User: Which part of the target does this nanobody cover? The target is a blue (type 1) copper domain-containing protein from Paraburkholderia, perhaps only one domain of it.
Target sequence: MSLTLVPSTIPAGPVEFTITNESRALKHEFMILPWSSASTALPYDQKAQQVNEARLGDLQGVEDLNPRETVTARLVLKPGRYIAFCNEPGHYRDAMRATLVVNAVK
Starting nanobody: QVQLVESGGGSVQAGGSLRLSCAASGSILSLPTVGWFRQAPGKEREGVAALRTSNGRTYYANSVKGRFTVSLDNAKNTVYLQMNSLKPEDTALYYCAANGGRYIIPFDEEYYKYWGQGTQVTVSA

Model: It covers an acidic patch beside a greasy one. The target's E29, E53, E63, D64 and E69 supply negative charge, while M31, V62, V71, A73 and L75 offer nonpolar surface. In the starting model, the binder's R52 and R57 (CDR2) and R102 (CDR3) form salt bridges with the acids, I105 (CDR3) sits against A73 and L75, and framework residues Y60, N62 and K65 hold the loop around G57 and D58. Nothing here is measured: the structures are modelled, and binding is judged in silico from how a model rates each interface. Numbers simply count along each chain, not by an antibody scheme.

User: Could I trouble you to assess whether Y103→W, in CDR3, turns this binder into a better or a worse one?

Model: Neither; it is predicted to stay comparable, so the starting design remains the best. Y103 touches the target's V62 and V71 and hydrogen-bonds to E69. W103 gives up E69 but spreads over F30, I32, V62, A73 and L75, and bonds to Q60. The binder shifts, though, and Y60 and N62 lose their backbone hydrogen bonds to D58. The added nonpolar contact may simply offset those losses.

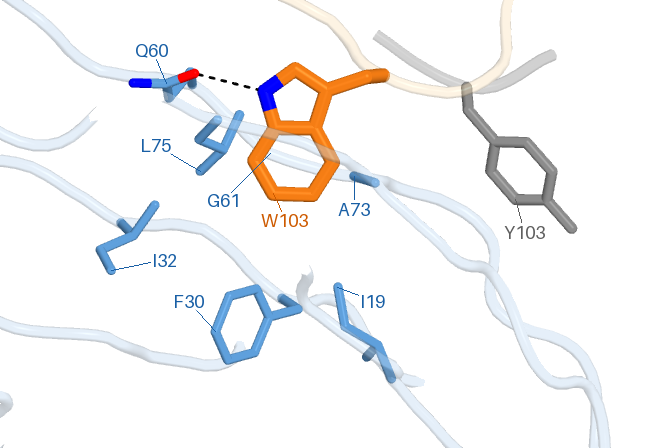
Close-up of Y103→W, old side chain gray, new one orange, with target residues I19, F30, I32, Q60, G61, A73 and L75 in blue. These views use one predicted model apiece and draw its polar contacts as dashes; a bond that most other predictions lack is treated as absent in the text.

User: Will R102→N together with I105→Y, both in CDR3, let the binder engage the target more strongly?

Model: No, less strongly, by prediction, and neither edit is kept. R102 bridges to the target's E69 and hydrogen-bonds to the backbone of D64; I105 rests on A73 and L75. N102 has no charge to offer E69, which may contribute. The model does not place either new side chain reliably, so the contacts cannot divide the blame.

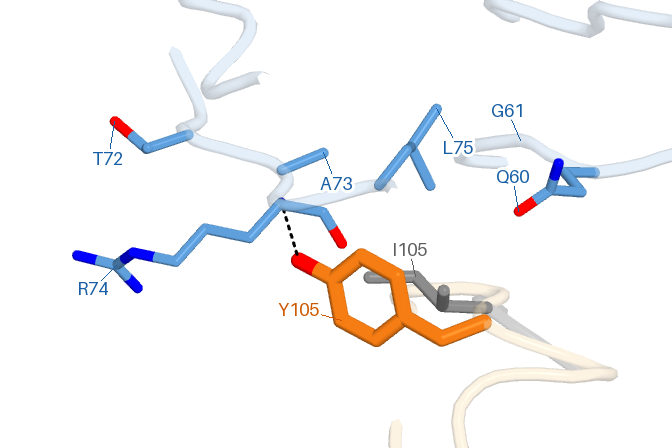
Close-up of I105→Y with target residues Q60, G61, T72, A73, R74 and L75.

User: If I105→F and D108→Q were made in CDR3, would binding to the target suffer?

Model: No, binding is predicted to improve by a large margin, and both edits are carried forward. I105 reaches only A73 and L75, whereas F105 also covers F30, Q60, G61 and V62. D108 hardly meets R74; Q108 lies against L75. Neighbouring F107 gains a backbone hydrogen bond to Q60. The larger aromatic ring probably suits this nonpolar surface, but the two edits are not separated.

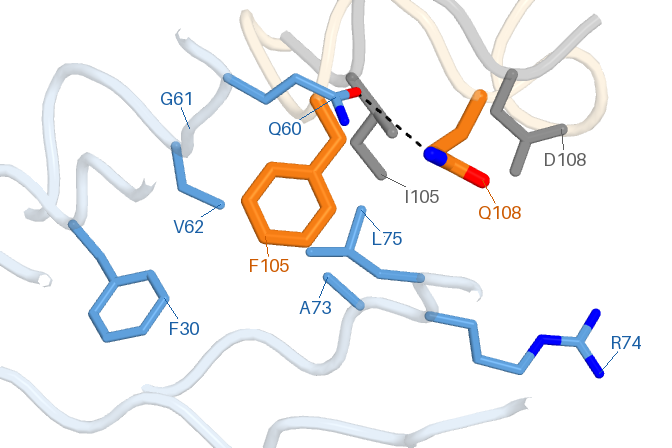
Close-up of I105→F and D108→Q with target residues F30, Q60, G61, V62, A73, R74 and L75.

User: Comment on whether P32→R, in CDR1, favours or disfavours binding to the target.

Model: It disfavours binding, strongly so in the prediction, and P32 stays. P32 has no lasting contact with the target, while R32 forms salt bridges with E63 and D64. Yet the binder shifts, and R57 loses its bridge to E29 and its contact with M31. The new charge pairs seem to come at the expense of existing ones.

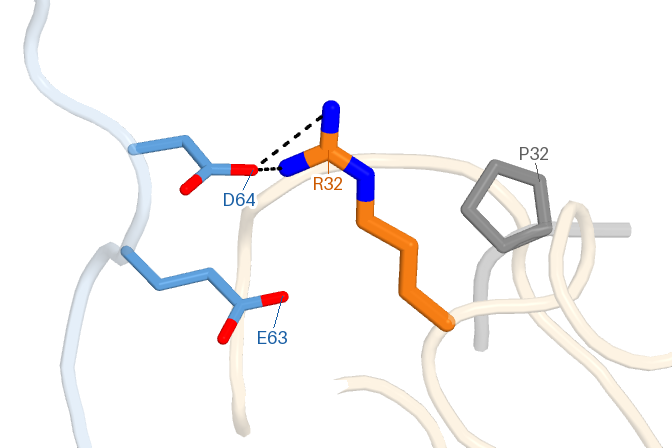
Close-up of P32→R with target residues E63 and D64.

User: Which direction does binding move with P32→R, G100→V and F107→L together, the last two in CDR3?

Model: Downward, and far, in the prediction; none of the three is kept. R32 again bridges to E63 and D64, and position 100 touches nothing before or after. F107 has a backbone hydrogen bond to Q60 and rests on it; L107 has neither. The binder shifts here too, and R57 loses E63. That lost charge pair may matter, but this trial alone cannot say which edit is responsible.

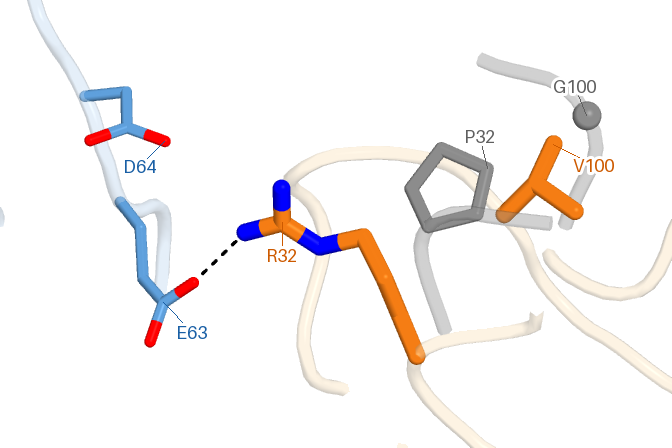
Close-up of P32→R and G100→V with target residues E63 and D64.

User: Could I trouble you to assess whether G100→V and F107→L, without the CDR1 edit, turn the best design so far into a better or a worse binder?

Model: A better binder, by prediction, and both edits are carried forward. Compared with the previous mutant, this points to P32→R as the harmful member of that trio. L107 keeps both of F107's contacts with Q60, and V100 still touches nothing. K65 gains contact with G57, but the contacts don't really explain the improvement.

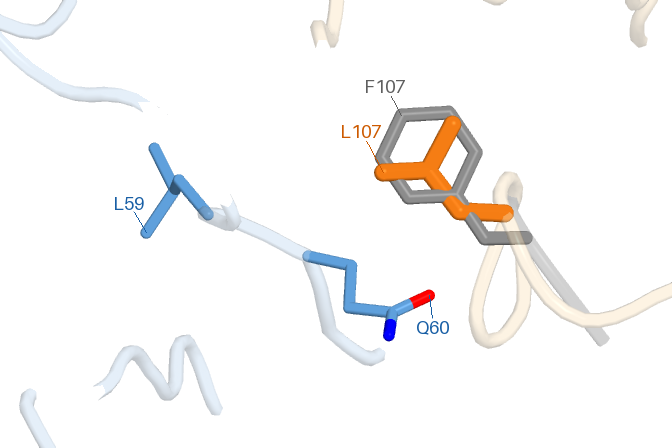
Close-up of F107→L with target residues L59 and Q60.

User: Will R102→K and Q108→D, both in CDR3, let the binder engage the target more strongly?

Model: No, much less strongly, by prediction, and the best design stands. R102 bridges to E69 and hydrogen-bonds to the backbones of E63 and D64, while Q108 lies against L75. Neither replacement is placed reliably. D108 puts a negative charge near an acidic target surface, a plausible drawback, but the pair cannot be untangled.

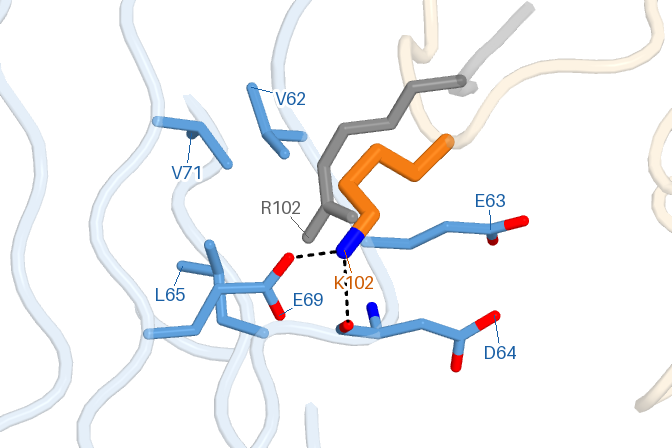
Close-up of R102→K with target residues V62, E63, D64, L65, E69 and V71.

User: If R52→Y were made in CDR2, would binding to the target suffer?

Model: Yes, binding is predicted to suffer, so R52 stays. R52 lies against E63 and bridges to both E63 and D64. Y52 still touches E63 but has no positive charge, and Q108's new hydrogen bond to Q60 does not make up the difference. Losing the charge pairing is the likely reason.

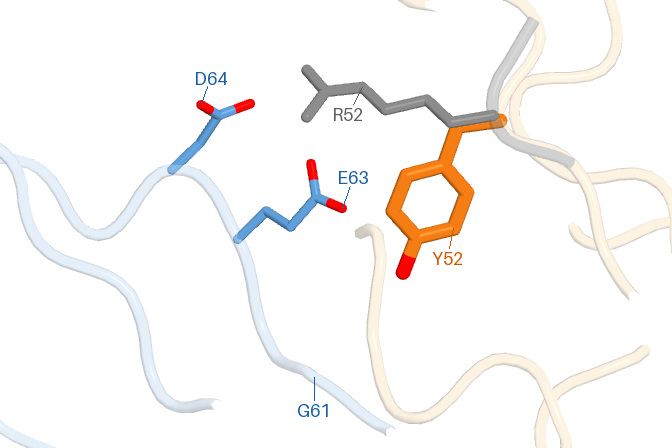
Close-up of R52→Y with target residues G61, E63 and D64.

User: Comment on whether N55→K, in CDR2, with F105→I, in CDR3, favours or disfavours binding to the target.

Model: It disfavours binding, by a large predicted margin, and both edits are dropped. K55 gains salt bridges with E63 and D64, where N55 hardly reaches E63. But I105 no longer touches F17, V62 or R74, and loses F105's backbone hydrogen bond with G61. The smaller side chain probably costs more than the lysine brings, though the edits come as a pair.

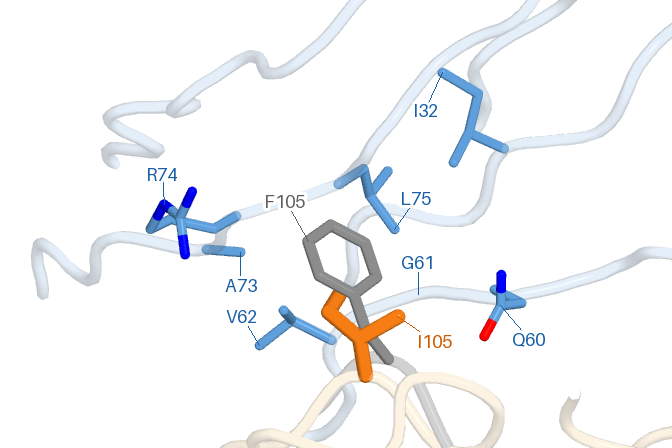
Close-up of F105→I with target residues I32, Q60, G61, V62, A73, R74 and L75.

User: Which direction does binding move with Y103→R, in CDR3?

Model: Upward, by prediction, and R103 is carried forward. In the best design so far, Y103 only grazes V62. R103 forms salt bridges with E63 and D64, and its backbone hydrogen-bonds with that of E63. E110 also gains a bridge to the target's R74. A positive charge facing two acids is the likely benefit.

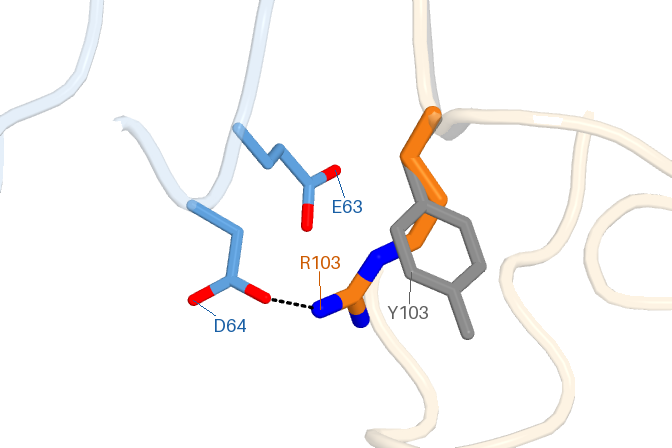
Close-up of Y103→R with target residues E63 and D64.

User: Could I trouble you to assess whether R57→K, in CDR2, and E110→L, in CDR3, turn this into a better or a worse binder?

Model: A much worse binder, by prediction, and neither edit is kept. K57 keeps the bridges to E53 and E63 but loses E29 and M31. L110 loses E110's salt bridge with the target's R74. Y59 also loses contact with M31 and Q60. Fewer charge pairs may explain the drop, with the share of each edit unknown.

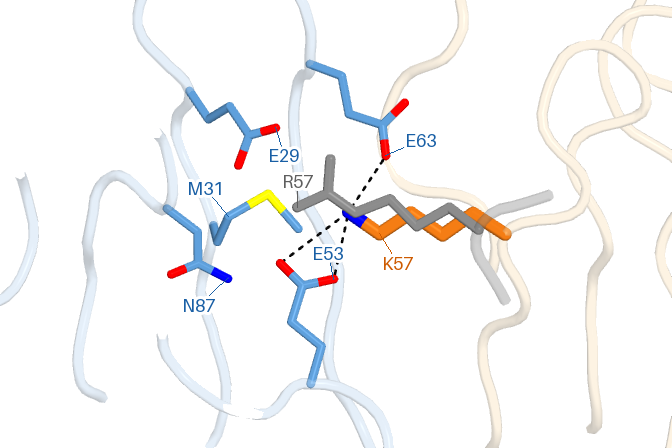
Close-up of R57→K with target residues E29, M31, E53, E63 and N87.

User: Will R102→W, in CDR3, let the binder engage the target more strongly?

Model: No, less strongly, by prediction, so R102 remains. R102 bridges to E69, hydrogen-bonds to the backbones of E63 and D64, and touches V71. W102 only rests on D64. R103 turns to E69 instead, giving up its bridge to E63. An uncharged ring is probably a poor substitute for arginine among these acids.

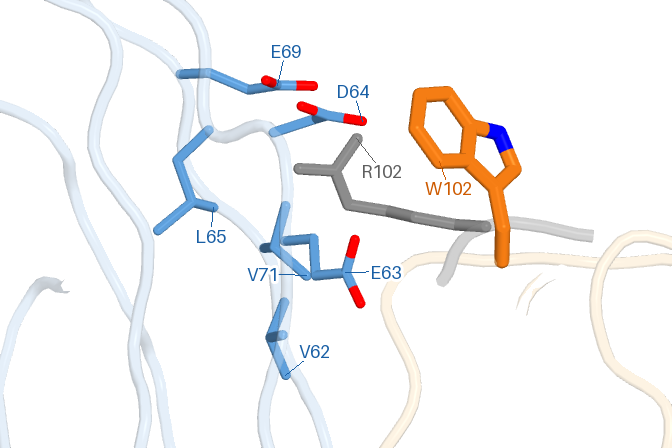
Close-up of R102→W with target residues V62, E63, D64, L65, E69 and V71.

User: If P32→R were made alone on the present best design, would binding to the target suffer?

Model: Yes, binding is predicted to suffer, plainly, and P32 stays. This time R32 settles on no target residue, just like P32 before it. R102 loses its hydrogen bonds to the backbones of E63 and D64 but gains a bridge to D64, while R103 gains one to E69. These mixed changes don't clearly account for the result.

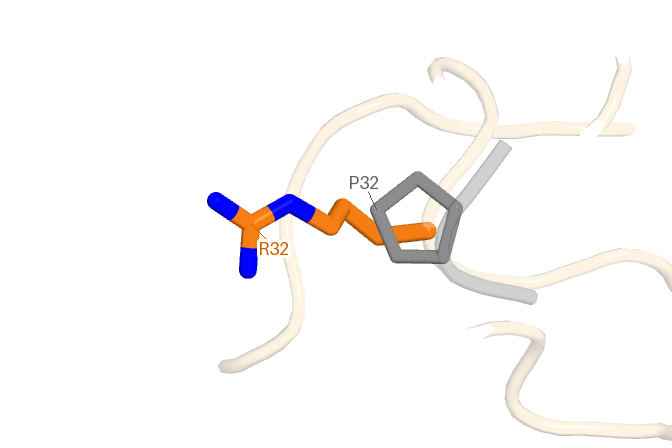
Close-up of P32→R, with no target residue close enough to be drawn.

User: Comment on whether Y59→N, in CDR2, favours or disfavours binding to the target.

Model: It disfavours binding, strongly so in the prediction, and Y59 stays. Y59 covers M31, L59 and Q60 and hydrogen-bonds to E63. N59 touches only L59, with a hydrogen bond to its backbone. R103 gains contacts with V62 and E69, but asparagine is probably too small to replace the lost aromatic surface.

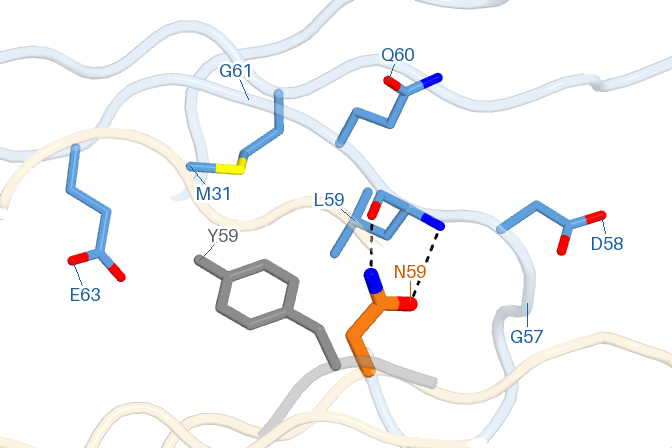
Close-up of Y59→N with target residues M31, G57, D58, L59, Q60, G61 and E63.

User: Which direction does binding move with R57→N and Y59→L in CDR2 plus L107→V in CDR3?

Model: Nowhere much; it is predicted to stay about flat, so the best design is unchanged. The binder now sits differently on the target. N57 leaves the acids for Q60, L75 and the backbone of V76; L59 covers V62, V71 and A73; V107 moves from Q60 to L65 and E63. New nonpolar contacts may balance the lost charge pairs, but only in this other arrangement.

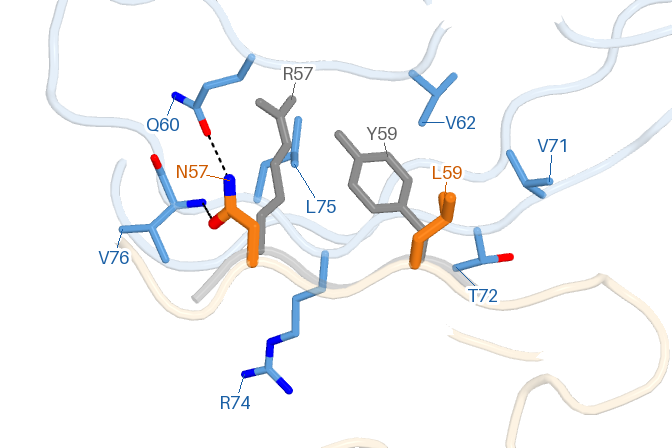
Close-up of R57→N and Y59→L, the old binder laid onto the new pose, with target residues Q60, V62, V71, T72, R74, L75 and V76.

User: Could I trouble you to assess whether R52→K, in CDR2, with R103→K and Y111→F, in CDR3, makes a better or a worse binder?

Model: A much worse one, by prediction, and all three edits are dropped. K52 keeps its bridge to E63 but loses R52's hydrogen bond to the backbone of G61. K103 swaps E63 and D64 for a bridge to E69, and F111 loses Y111's hydrogen bond to the backbone of R74. Lost polar contacts may be the cause, though no single edit can be blamed.

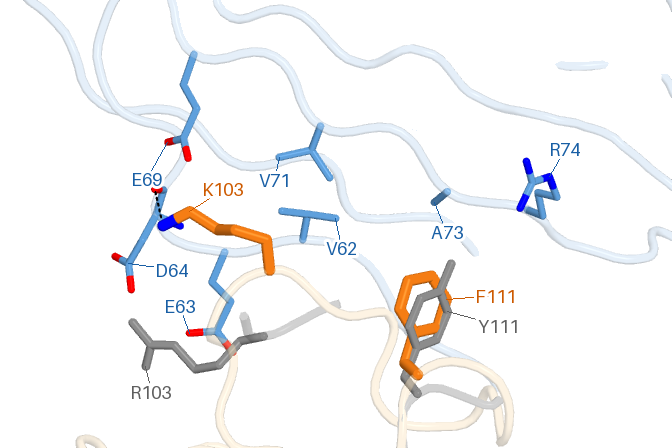
Close-up of R103→K and Y111→F with target residues V62, E63, D64, E69, V71, A73 and R74.

User: Will I104→F and L107→Q, both in CDR3, let the binder engage the target more strongly?

Model: No, much less strongly, by prediction, and neither edit is kept. I104 rests on V62; F104 instead has a backbone hydrogen bond with G61. Q107 loses both of L107's contacts with Q60, and Y59 comes away from M31, L59 and Q60. The lost nonpolar contact may weigh most, but the two edits are not separated.

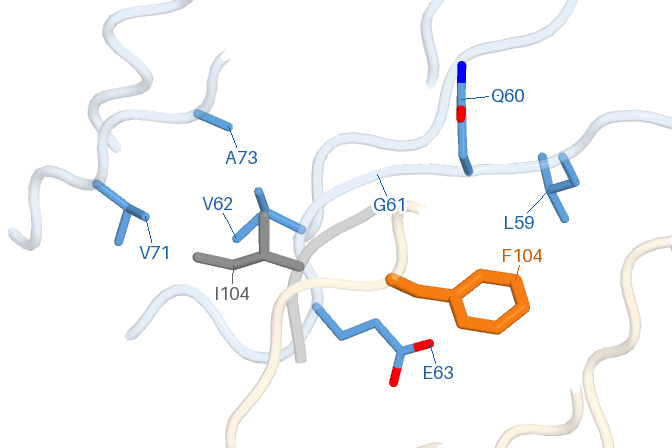
Close-up of I104→F with target residues L59, Q60, G61, V62, E63, V71 and A73.

User: If P32→R, N55→R and I104→G were made together, in CDR1, CDR2 and CDR3, would binding to the target suffer?

Model: No, binding is predicted to improve, and all three edits are carried forward. R32 now bridges to D64 and hydrogen-bonds to the backbone of E63. R55 replaces N55's hydrogen bond to E63 with a salt bridge, despite lying near the target's like-charged K27. G104 gives up most of I104's contact with V62. More positive charge facing the acids may help, but the trio cannot be split.

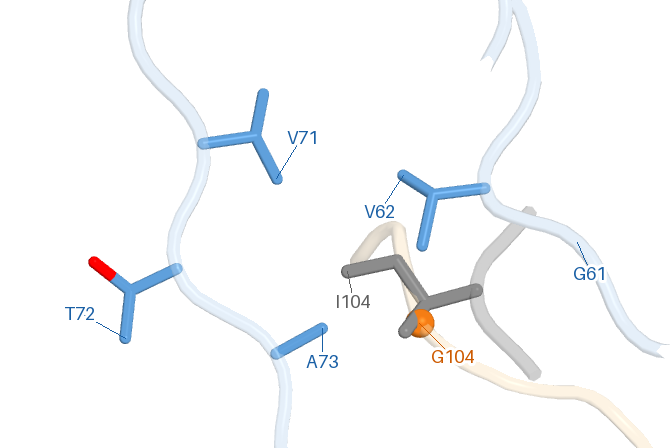
Close-up of I104→G with target residues G61, V62, V71, T72 and A73.

User: Comment on whether R57→H, in CDR2, favours or disfavours binding to the target.

Model: It disfavours binding, by a large predicted margin, and R57 stays. R57 bridges to E29, E53 and E63 and also touches M31 and E63. The model does not place H57 reliably, so the new contacts explain little. Histidine's weaker positive charge is one likely factor.

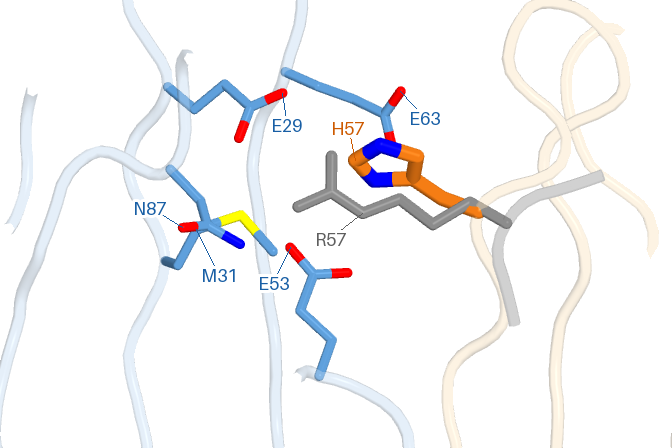
Close-up of R57→H with target residues E29, M31, E53, E63 and N87.

User: Which design comes out best overall?

Model: The one with P32→R, N55→R, G100→V, Y103→R, I104→G, I105→F, F107→L and D108→Q, predicted to bind far better than the start.
Best design: QVQLVESGGGSVQAGGSLRLSCAASGSILSLRTVGWFRQAPGKEREGVAALRTSRGRTYYANSVKGRFTVSLDNAKNTVYLQMNSLKPEDTALYYCAANVGRRGFPLQEEYYKYWGQGTQVTVSA

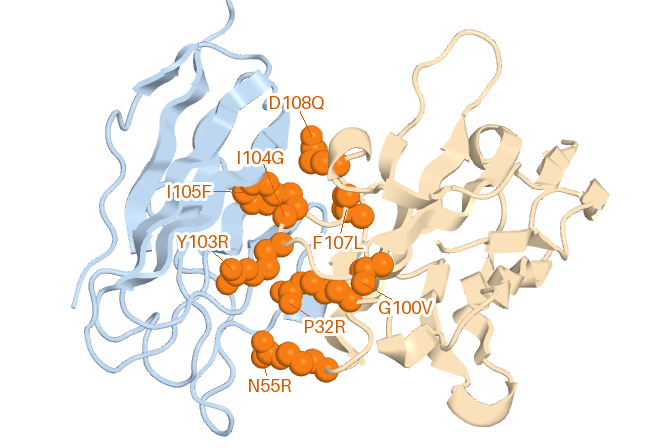
The whole final complex, target pale blue and binder pale orange, with the side chains that differ from the start as orange spheres.

User: What, then, does this target want from a binder?

Model: The predictions favor arginines around the acidic patch. R52 and R57 face E29, E53, E63 and D64, and replacing R52 with tyrosine or R57 with histidine is predicted to hurt. Lysine at either position appears only in losing combinations. R57→N holds steady only alongside two other edits and in a different pose, so the need for R57 belongs to this pose. At 103, arginine improves on tyrosine, and in the final model it bridges to E69. Tryptophan at 102 is disfavoured.

The greasy patch, from F17 and F30 through V62 and A73 to L75, favors a large nonpolar ring at 105. Phenylalanine arrives in a winning pair, and both tyrosine and a return to isoleucine fall in losing pairs. Position 59 wants broad contact: asparagine fails alone, while leucine holds steady only in that other pose. Leucine at 107 keeps its place on Q60, whereas glutamine loses it in a failing pair.

Some lessons stay conditional. R32 is predicted to hurt alone on two earlier designs, yet belongs to a winning trio with R55 and G104, whose separate effects are unknown. Y60, N62 and K65 hold the loop from A54 to D58 and are never varied, so keeping them is only prudent. What to avoid is trading arginine for an uncharged side chain among the acids, shrinking the side chains at 59 or 105 in this pose, and assuming that a new salt bridge helps if it shifts the rest of the binder.